# Editing a nanobody against Spore-associated protein A

The target is Spore-associated protein A from Xanthomonas.

Target sequence: MLFGLFGLAHAGAARADGCGGNLIDQKPVSIAGERVGELQLYYNSGNGKNCAVFAHLGSTRGKPLVTSVEVYVCKPNRTNCGVWQWDPWWDRDDGTYAYQAGPVRIDGRDKCVQAMGYLDYKGQTGVAVSGVHCR

Starting nanobody, numbered sequentially rather than by an antibody scheme: EVQLVESGGGQVETGGSLRLSCQASGSTSDIELWAWFRQRPGKEREFVATIKPAKGIRTYGSSVKGRFTISRDNAKSTVYLQMNSLKPEDTAVYYCYANGYRPFSWGQGTQVTVSS

Here is the predicted structure of the unmutated complex.
Amino acid sequence: MLFGLFGLAHAGAARADGCGGNLIDQKPVSIAGERVGELQLYYNSGNGKNCAVFAHLGSTRGKPLVTSVEVYVCKPNRTNCGVWQWDPWWDRDDGTYAYQAGPVRIDGRDKCVQAMGYLDYKGQTGVAVSGVHCR
Amino acid sequence: EVQLVESGGGQVETGGSLRLSCQASGSTSDIELWAWFRQRPGKEREFVATIKPAKGIRTYGSSVKGRFTISRDNAKSTVYLQMNSLKPEDTAVYYCYANGYRPFSWGQGTQVTVSS
């Protein structure tokens, strides 16, 4: 079987803000005193979507590391964001990535939204959670 | 759906200890990460500790490292937060979180109050 060259490194995370819209929250993560990642949450008023990424920073850029990001709609009538598994009320991207997890997207019109993400590096897990953002 | 219930909060004097529990109902075999967060008065929720069950990897926020210990009882679907040398700034609602294949969950929170 002849196998064509497929040298596509997934550098698609080069679009670190592949979300569009305005940045509305960012939460950095530090491991061993270094900022190594950042949860970013966006809102696009043009299409009403919230979008999140968890970006690698500093020494973790270019390193394939377990990385995860999720965005979800908060349950109604909660002072904190508790989550139900509602169709289409959450999205998640989870894998071994060199630059970021995400983008992940959800309709944020008339909703309260929260994002969370993490990465594994140097035997630790750096975790961030956004504030609750309501429209 | 995994449901999480925190317990063990209460009032304690500075320098004291408390042990929080987070019990999961439903299947927990898919949980990849357990975490504790807290929300101090007037602040956003902040990271406290995490454990990844597969390898027992534990990570702590800088303000609690050395004082708090996260642990898990594999047989009981329960995660613990041992809090020692408590300070007034540890006063917060403490939340348990679990993430795995659908669904992920937050608990309802348990209040910890540390008096002078």
């Amino acid at each position: 079987m002849l196998f064509g060259l497929f040298g596509l490194a997934h550098a698609g995370a080069a679009r670190a803000d592949g979300c569009g819209g305005n940045l509305i929250d960012q939460k950095p993560v530090s491991i061993a005193g270094e900022r190594v990642g950042e949860l970013q949450l966006y809102y696009n008023s043009g299409n009403g979507k919230n979008c999140a990424v968890f970006a690698h920073l500093g020494s973790t850029r270019g390193k394939p590391l377990v990385t995860s990001v999720e965005v979800y709609v908060c349950k109604p009538n909660r002072t904190n964001c508790g989550v139900w598994q509602w169709d289409p009320w959450w999205d998640r991207d989870d894998g071994t990535y060199a630059y970021q997890a995400g983008p992940v997207r959800i309709d944020g019109r008339d909703k309260c939204v929260q994002a969370m993400g993490y990465l594994d590096y140097k035997g630790q897990t750096g975790v961030a959670v956004s504030g609750v953002h309501c429209r | 759906e995994v449901q999480l219930v925190e317990s063990g909060g209460g009032q304690v004097e500075t320098g004291g200890s408390l042990r929080l529990s987070c019990q999961a109902s439903g299947s927990t075999s898919d949980i990849e990460l357990w975490a504790w967060f807290r929300q101090r008065p007037g602040k956003e929720r902040e990271f406290v500790a995490t454990i990844k069950p597969a390898k027992g990897i534990r990570t702590y926020g800088s303000s609690v490292k050395g004082r708090f210990t996260i642990s898990r009882d594999n047989a009981k679907s329960t995660v613990y937060l041992q809090m020692n040398s408590l300070k007034p700034e540890d006063t917060a609602v403490y939340y348990c979180y679990a993430n795995g294949y659908r669904p992920f969950s937050w608990g309802q929170g348990t209040q910890v109050t540390v008096s002078s």

All structures and outcomes here are computed, so they are plausible predictions that no measurement has confirmed.

1. What happens with F104M, given that Phe104 in the binder's CDR3 loop rests against the target's Glu70, Tyr72, Val83 and Trp90? The mutant is about level by the score, so the starting design remains the baseline. Met104 only grazes target Val83, and binder Trp106 loses its hydrogen bond to target Tyr72, while binder Glu32 gains a salt bridge with target Arg92. That gain may offset the losses.

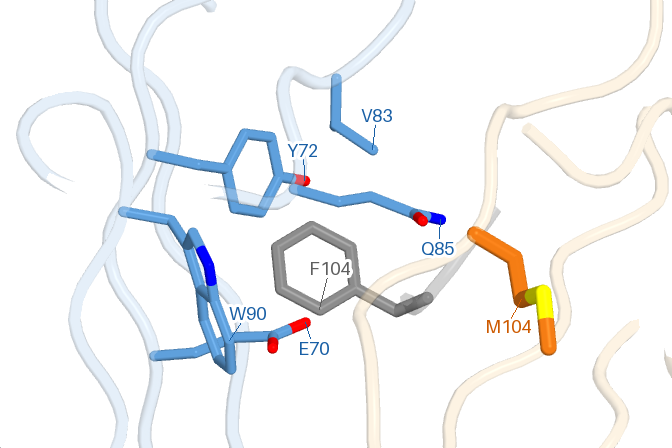
F104M is shown with the old side chain in gray, the new one in orange, and target Glu70, Tyr72, Val83, Gln85 and Trp90 in blue. Only one of the repeated predictions is pictured each time, with dashes for its possible hydrogen bonds; a bond that most other predictions lack is treated as absent in the text.

2. How does F104V fare, putting a short, branched side chain against that same patch? It is predicted to diminish binding and is set aside. Val104 packs only against target Tyr72, and binder Phe37 leaves target Met116. Although the Glu32 salt bridge appears again and binder Trp106 gains a hydrogen bond to target Gln114, valine is probably too small to stand in for the ring.

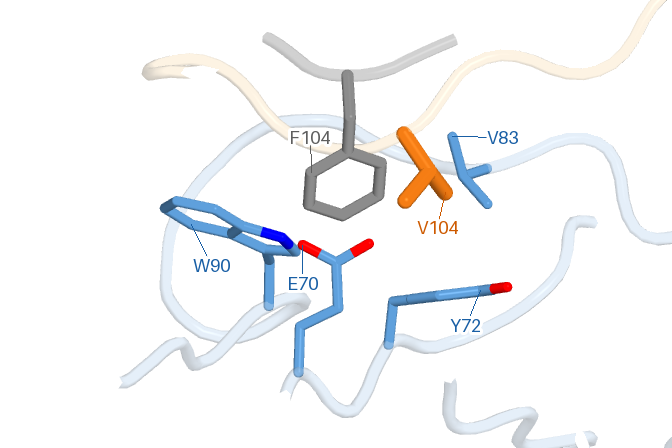
F104V is shown with target Glu70, Tyr72, Val83 and Trp90.

3. In the binder's CDR2, Thr50 lies against target Thr125 and Val127, so what does T50P do? The mutant is far inferior by the score. No reliable bound arrangement emerges, leaving no new contacts to inspect. Proline restricts the backbone and lacks an amide hydrogen, so it may distort the stretch of binder that meets this target strand.

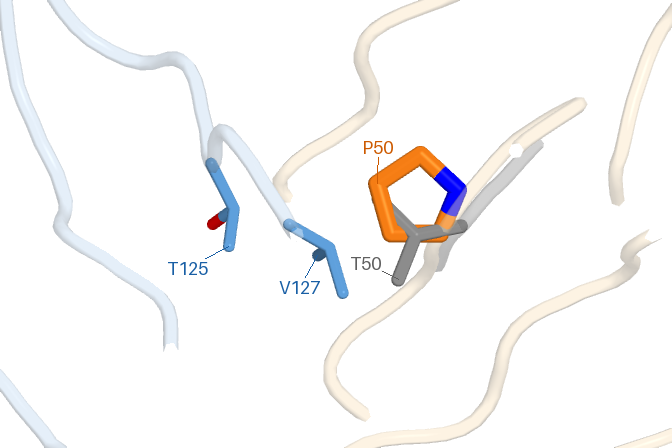
T50P is shown with target Thr125 and Val127.

4. What about L33S in CDR1, where the binder's leucine leans on target Tyr118? This edit is predicted to diminish binding sharply, and the nanobody cannot be placed on the target with confidence. A small, polar serine presumably cannot cover the aromatic ring as leucine does.

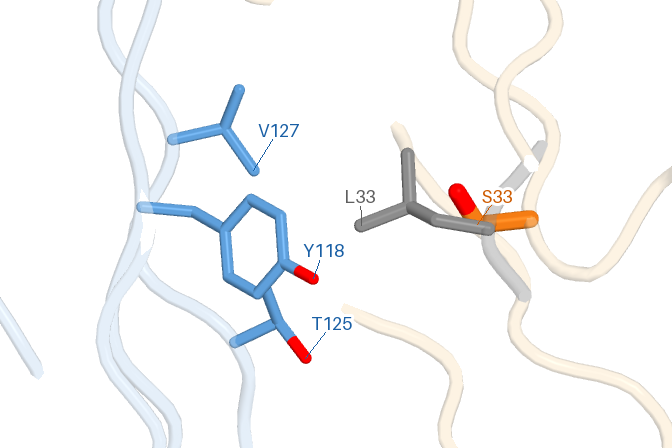
L33S is shown with target Tyr118, Thr125 and Val127.

5. What follows from combining T59P and F104S? The binder's Thr59, in CDR2, touches target Gln124 and Thr125 and hydrogen-bonds to the latter's backbone, while Phe104 covers the patch around target Tyr72. The pair is far inferior to the baseline by the score and yields no trustworthy complex. Proline cannot supply threonine's hydroxyl, and serine gives up the hydrophobic ring, so either edit or both could be responsible.

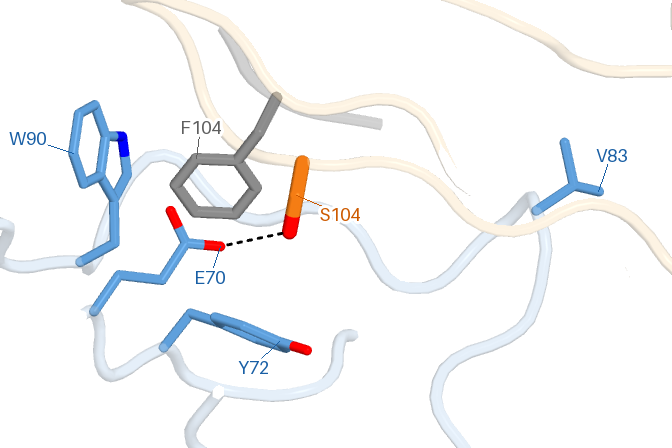
F104S is shown with target Glu70, Tyr72, Val83 and Trp90.

6. The binder's Arg102, in CDR3, lies against target Trp90; what comes of removing its charge with R102L? Predicted binding hardly moves, and the baseline stays. Leu102 gives up that packing, while its backbone hydrogen-bonds to target Arg92. Such a bond needs no particular side chain, and the result suggests that arginine is dispensable here.

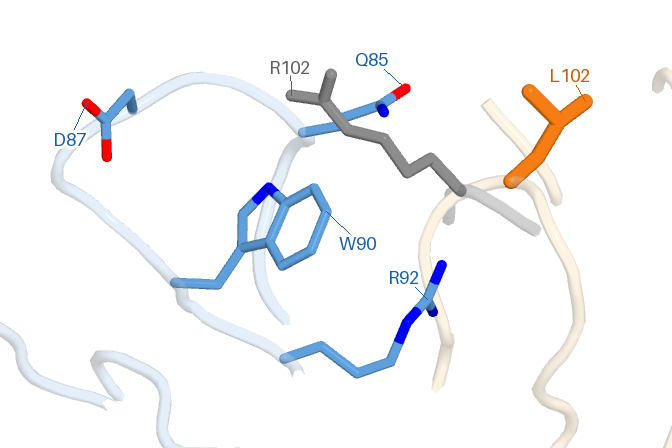
R102L is shown with target Gln85, Asp87, Trp90 and Arg92.

7. And what of K52L in CDR2, where the binder's lysine touches target Asp120 and Thr125 and forms a salt bridge with the aspartate? By the score, this mutant is greatly inferior. Leu52 keeps only the Thr125 contact, and binder Phe104 slips off target Glu70. The likely cause is that leucine offers the acidic Asp120 no partner.

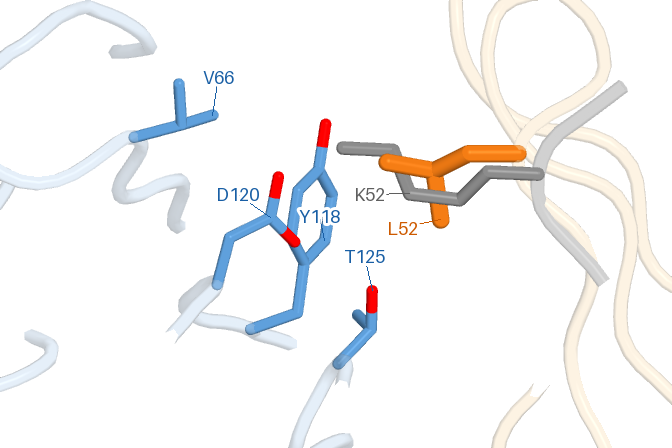
K52L is shown with target Val66, Tyr118, Asp120 and Thr125.

8. How does the binder respond to P103S, which replaces a CDR3 proline resting on target Gln85? The edit is predicted to boost binding, and this mutant becomes the baseline. Ser103 merely brushes target Trp86 and Trp90. Elsewhere, binder Glu32 gains a salt bridge with target Arg92 and binder Trp106 a hydrogen bond to target Gln114, while binder Phe37 and Phe104 lose touch with target Met116 and Glu70, respectively. Since serine touches so little, the benefit may come from freeing the loop's backbone.

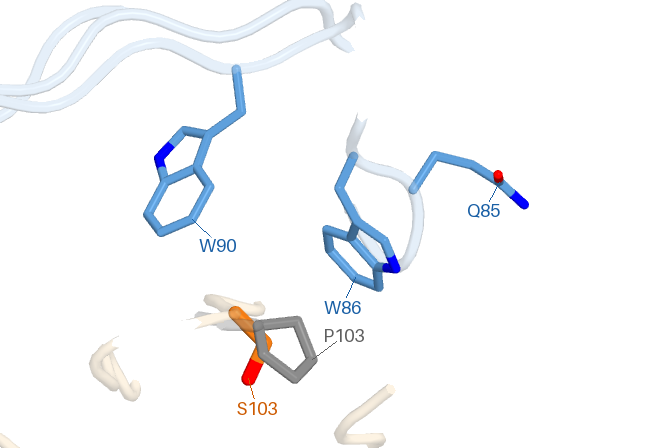
P103S is shown with target Gln85, Trp86 and Trp90.

9. What do G100E and F104T do together in CDR3? In the baseline, the backbone of binder Gly100 hydrogen-bonds to target Arg92, and binder Phe104 meets target Tyr72, Val83 and Trp90. The combination is predicted to diminish binding greatly. Glu100 retains the backbone bond, Thr104 touches target Glu70 and Tyr72 only, and binder Lys52 no longer packs against target Asp120. Lost hydrophobic bulk may be to blame, as may extra negative charge facing a surface with several acidic residues, but the two cannot be separated.

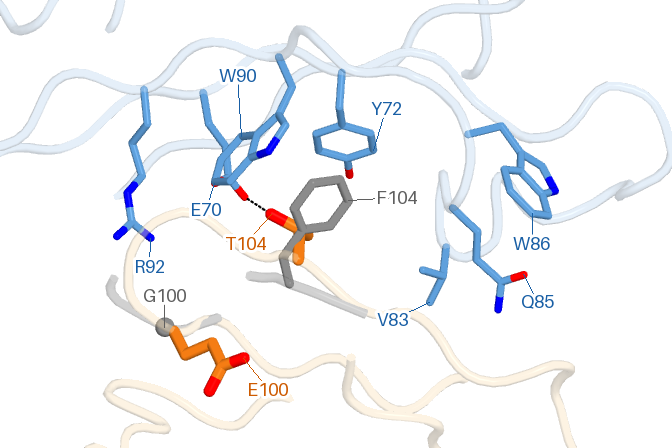
G100E and F104T are shown with target residues including Glu70, Tyr72, Val83, Trp90 and Arg92.

10. With binder Arg102 now only skimming target Trp86 and Trp90, what does R102K change? The score is essentially unchanged, and the edit is not kept. Lys102 preserves the charge and makes glancing contact with Trp90. As with leucine earlier, the side chain at this position seems to matter little.

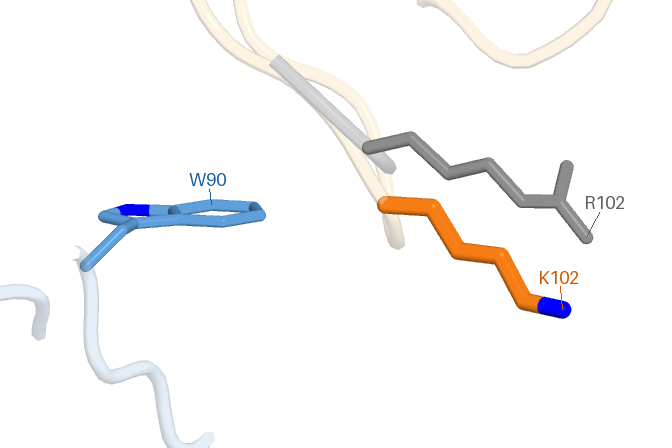
R102K is shown with target Trp90.

11. How does F104I fare where the binder's ring meets target Tyr72, Val83 and Trp90? It is neither superior nor inferior by the score, so phenylalanine stays. Ile104 reaches all three residues and adds a hydrogen bond between its backbone and that of Val83. Against this, binder Thr50 and Lys52 lose packing with target Thr125 and Asp120, respectively, and binder Tyr97 loses its hydrogen bond to target Glu70. Taken with methionine and valine, this suggests that sufficient hydrophobic bulk matters more than aromaticity.

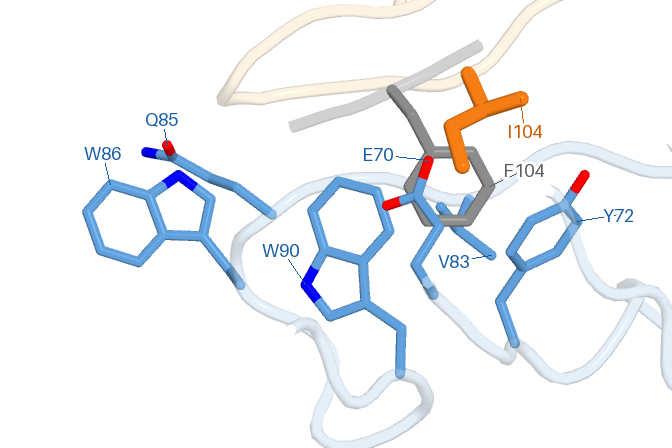
F104I is shown with target residues including Glu70, Tyr72, Val83 and Trp90.

12. What happens when G100R and Y101R put two arginines into CDR3? Beforehand, binder Gly100 bonds to target Arg92 through its backbone, and binder Tyr101 lightly touches target Trp90 and Arg92. The mutant is superior by the score, and both edits enter the baseline. Each arginine hydrogen-bonds to Arg92 through its backbone. Binder Phe37 regains target Met116, and binder Asn99 trades a hydrogen bond with target Glu70 for one with Tyr118, while binder Thr50 and Trp106 lose their links to target Val127 and Gln114. Neither new side chain forms a salt bridge, so the loop may simply sit differently, and neither edit can be credited alone.

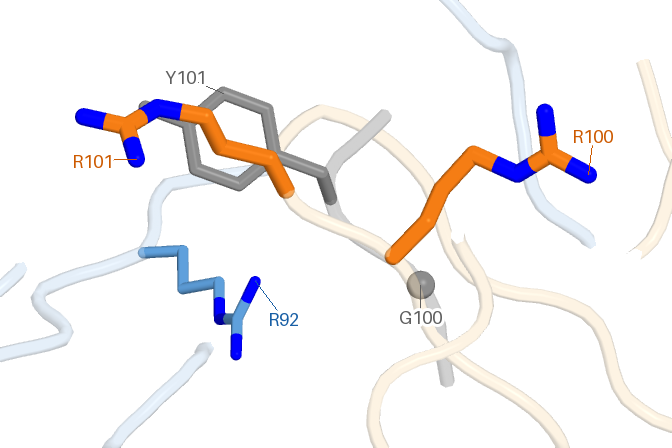
G100R and Y101R are shown with target Arg92.

13. The binder's Ser103 now scarcely reaches target Trp90, so what results from the much larger side chain of S103W? The edit is predicted to boost binding and is carried forward. Trp103 itself only grazes target Trp90 and Arg92. Binder Trp106 gains packing against target Met116, while binder Ile57 and Thr59 lose contact with target Gln124. An indirect shift in packing is possible, but the contacts do not clearly explain the gain.

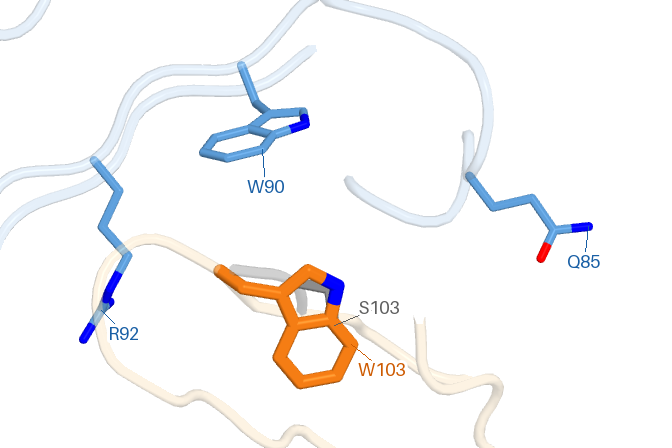
S103W is shown with target Gln85, Trp90 and Arg92.

14. What does K52T do, placing a short polar residue where the binder's lysine packs and forms a salt bridge with target Asp120? The mutant is inferior by the score, and lysine is retained. Thr52 makes only faint contact with target Thr125, and binder Trp106 loses target Met116. Both a hydrophobic and a polar replacement have now fallen short, which points to lysine's charge and reach as the useful features.

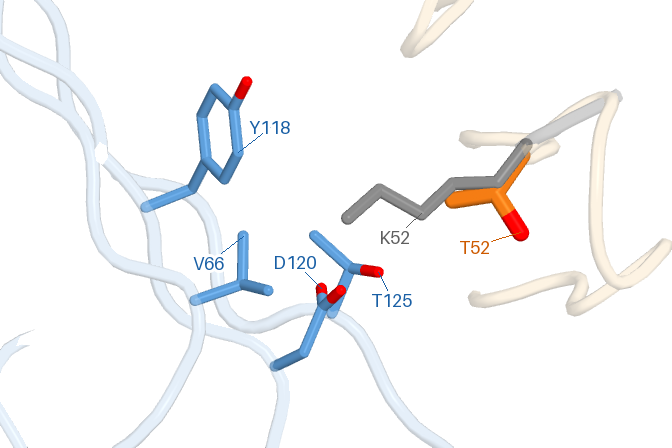
K52T is shown with target Val66, Tyr118, Asp120 and Thr125.

15. What is the effect of N99A in CDR3, where the binder's asparagine rests on target Arg92 and hydrogen-bonds to target Tyr118? Predicted binding stays about the same, as does the baseline. Ala99 just brushes those two residues, and binder Arg45 and Trp106 lose packing with target Val129 and Met116. Binder Arg101 forms a backbone hydrogen bond to target Arg92 that the current baseline lacks, which may compensate.

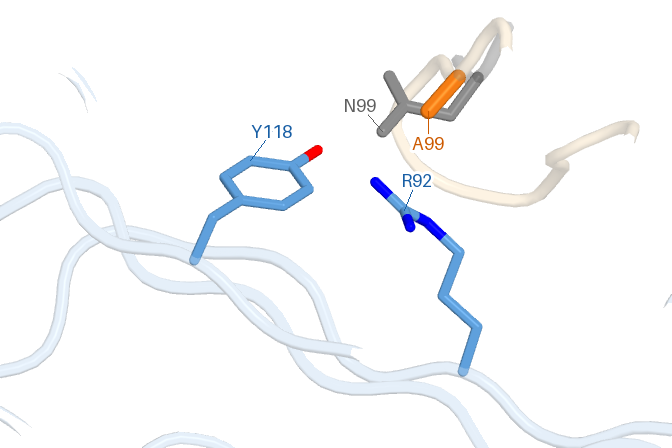
N99A is shown with target Arg92 and Tyr118.

The best design overall is mutant 13, which carries G100R, Y101R and P103W, the last reached by way of serine. It is far superior to the start by the score, and its interface is predicted with confidence.

Final sequence: EVQLVESGGGQVETGGSLRLSCQASGSTSDIELWAWFRQRPGKEREFVATIKPAKGIRTYGSSVKGRFTISRDNAKSTVYLQMNSLKPEDTAVYYCYANRRRWFSWGQGTQVTVSS

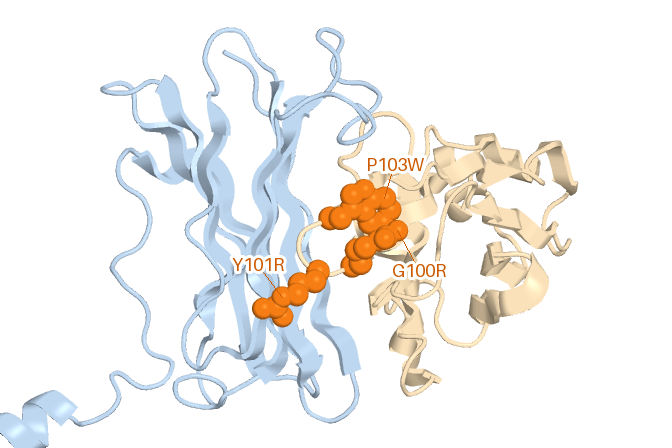
The whole final complex is shown with the target in pale blue, the binder in pale orange, and the side chains that differ from the start as orange spheres.

What, then, does this target want from a binder? The predictions favor a long, positive side chain at binder position 52 to pair with target Asp120, a hydrophobic one such as leucine at 33 against target Tyr118, and a sizeable hydrophobic one at 104 near target Tyr72 and Trp90. The modelled interface also rests on residues never edited here. Binder Phe37 and Phe47 together cover target Met116, Val127 and Val129, binder Trp106 and Tyr97 hydrogen-bond to target Tyr72 and Glu70, respectively, and binder Glu44 pairs with target Lys27.

There is more freedom in the middle of the binder's CDR3, where the predictions favor arginines at 100 and 101 together and tryptophan at 103, and tolerate alanine at 99 and leucine or lysine at 102. They argue against an uncharged residue at 52, serine at 33, proline at 50 and valine at 104. Proline at 59, glutamate at 100 and small polar residues at 104 are also suspect, though each appears only alongside another edit.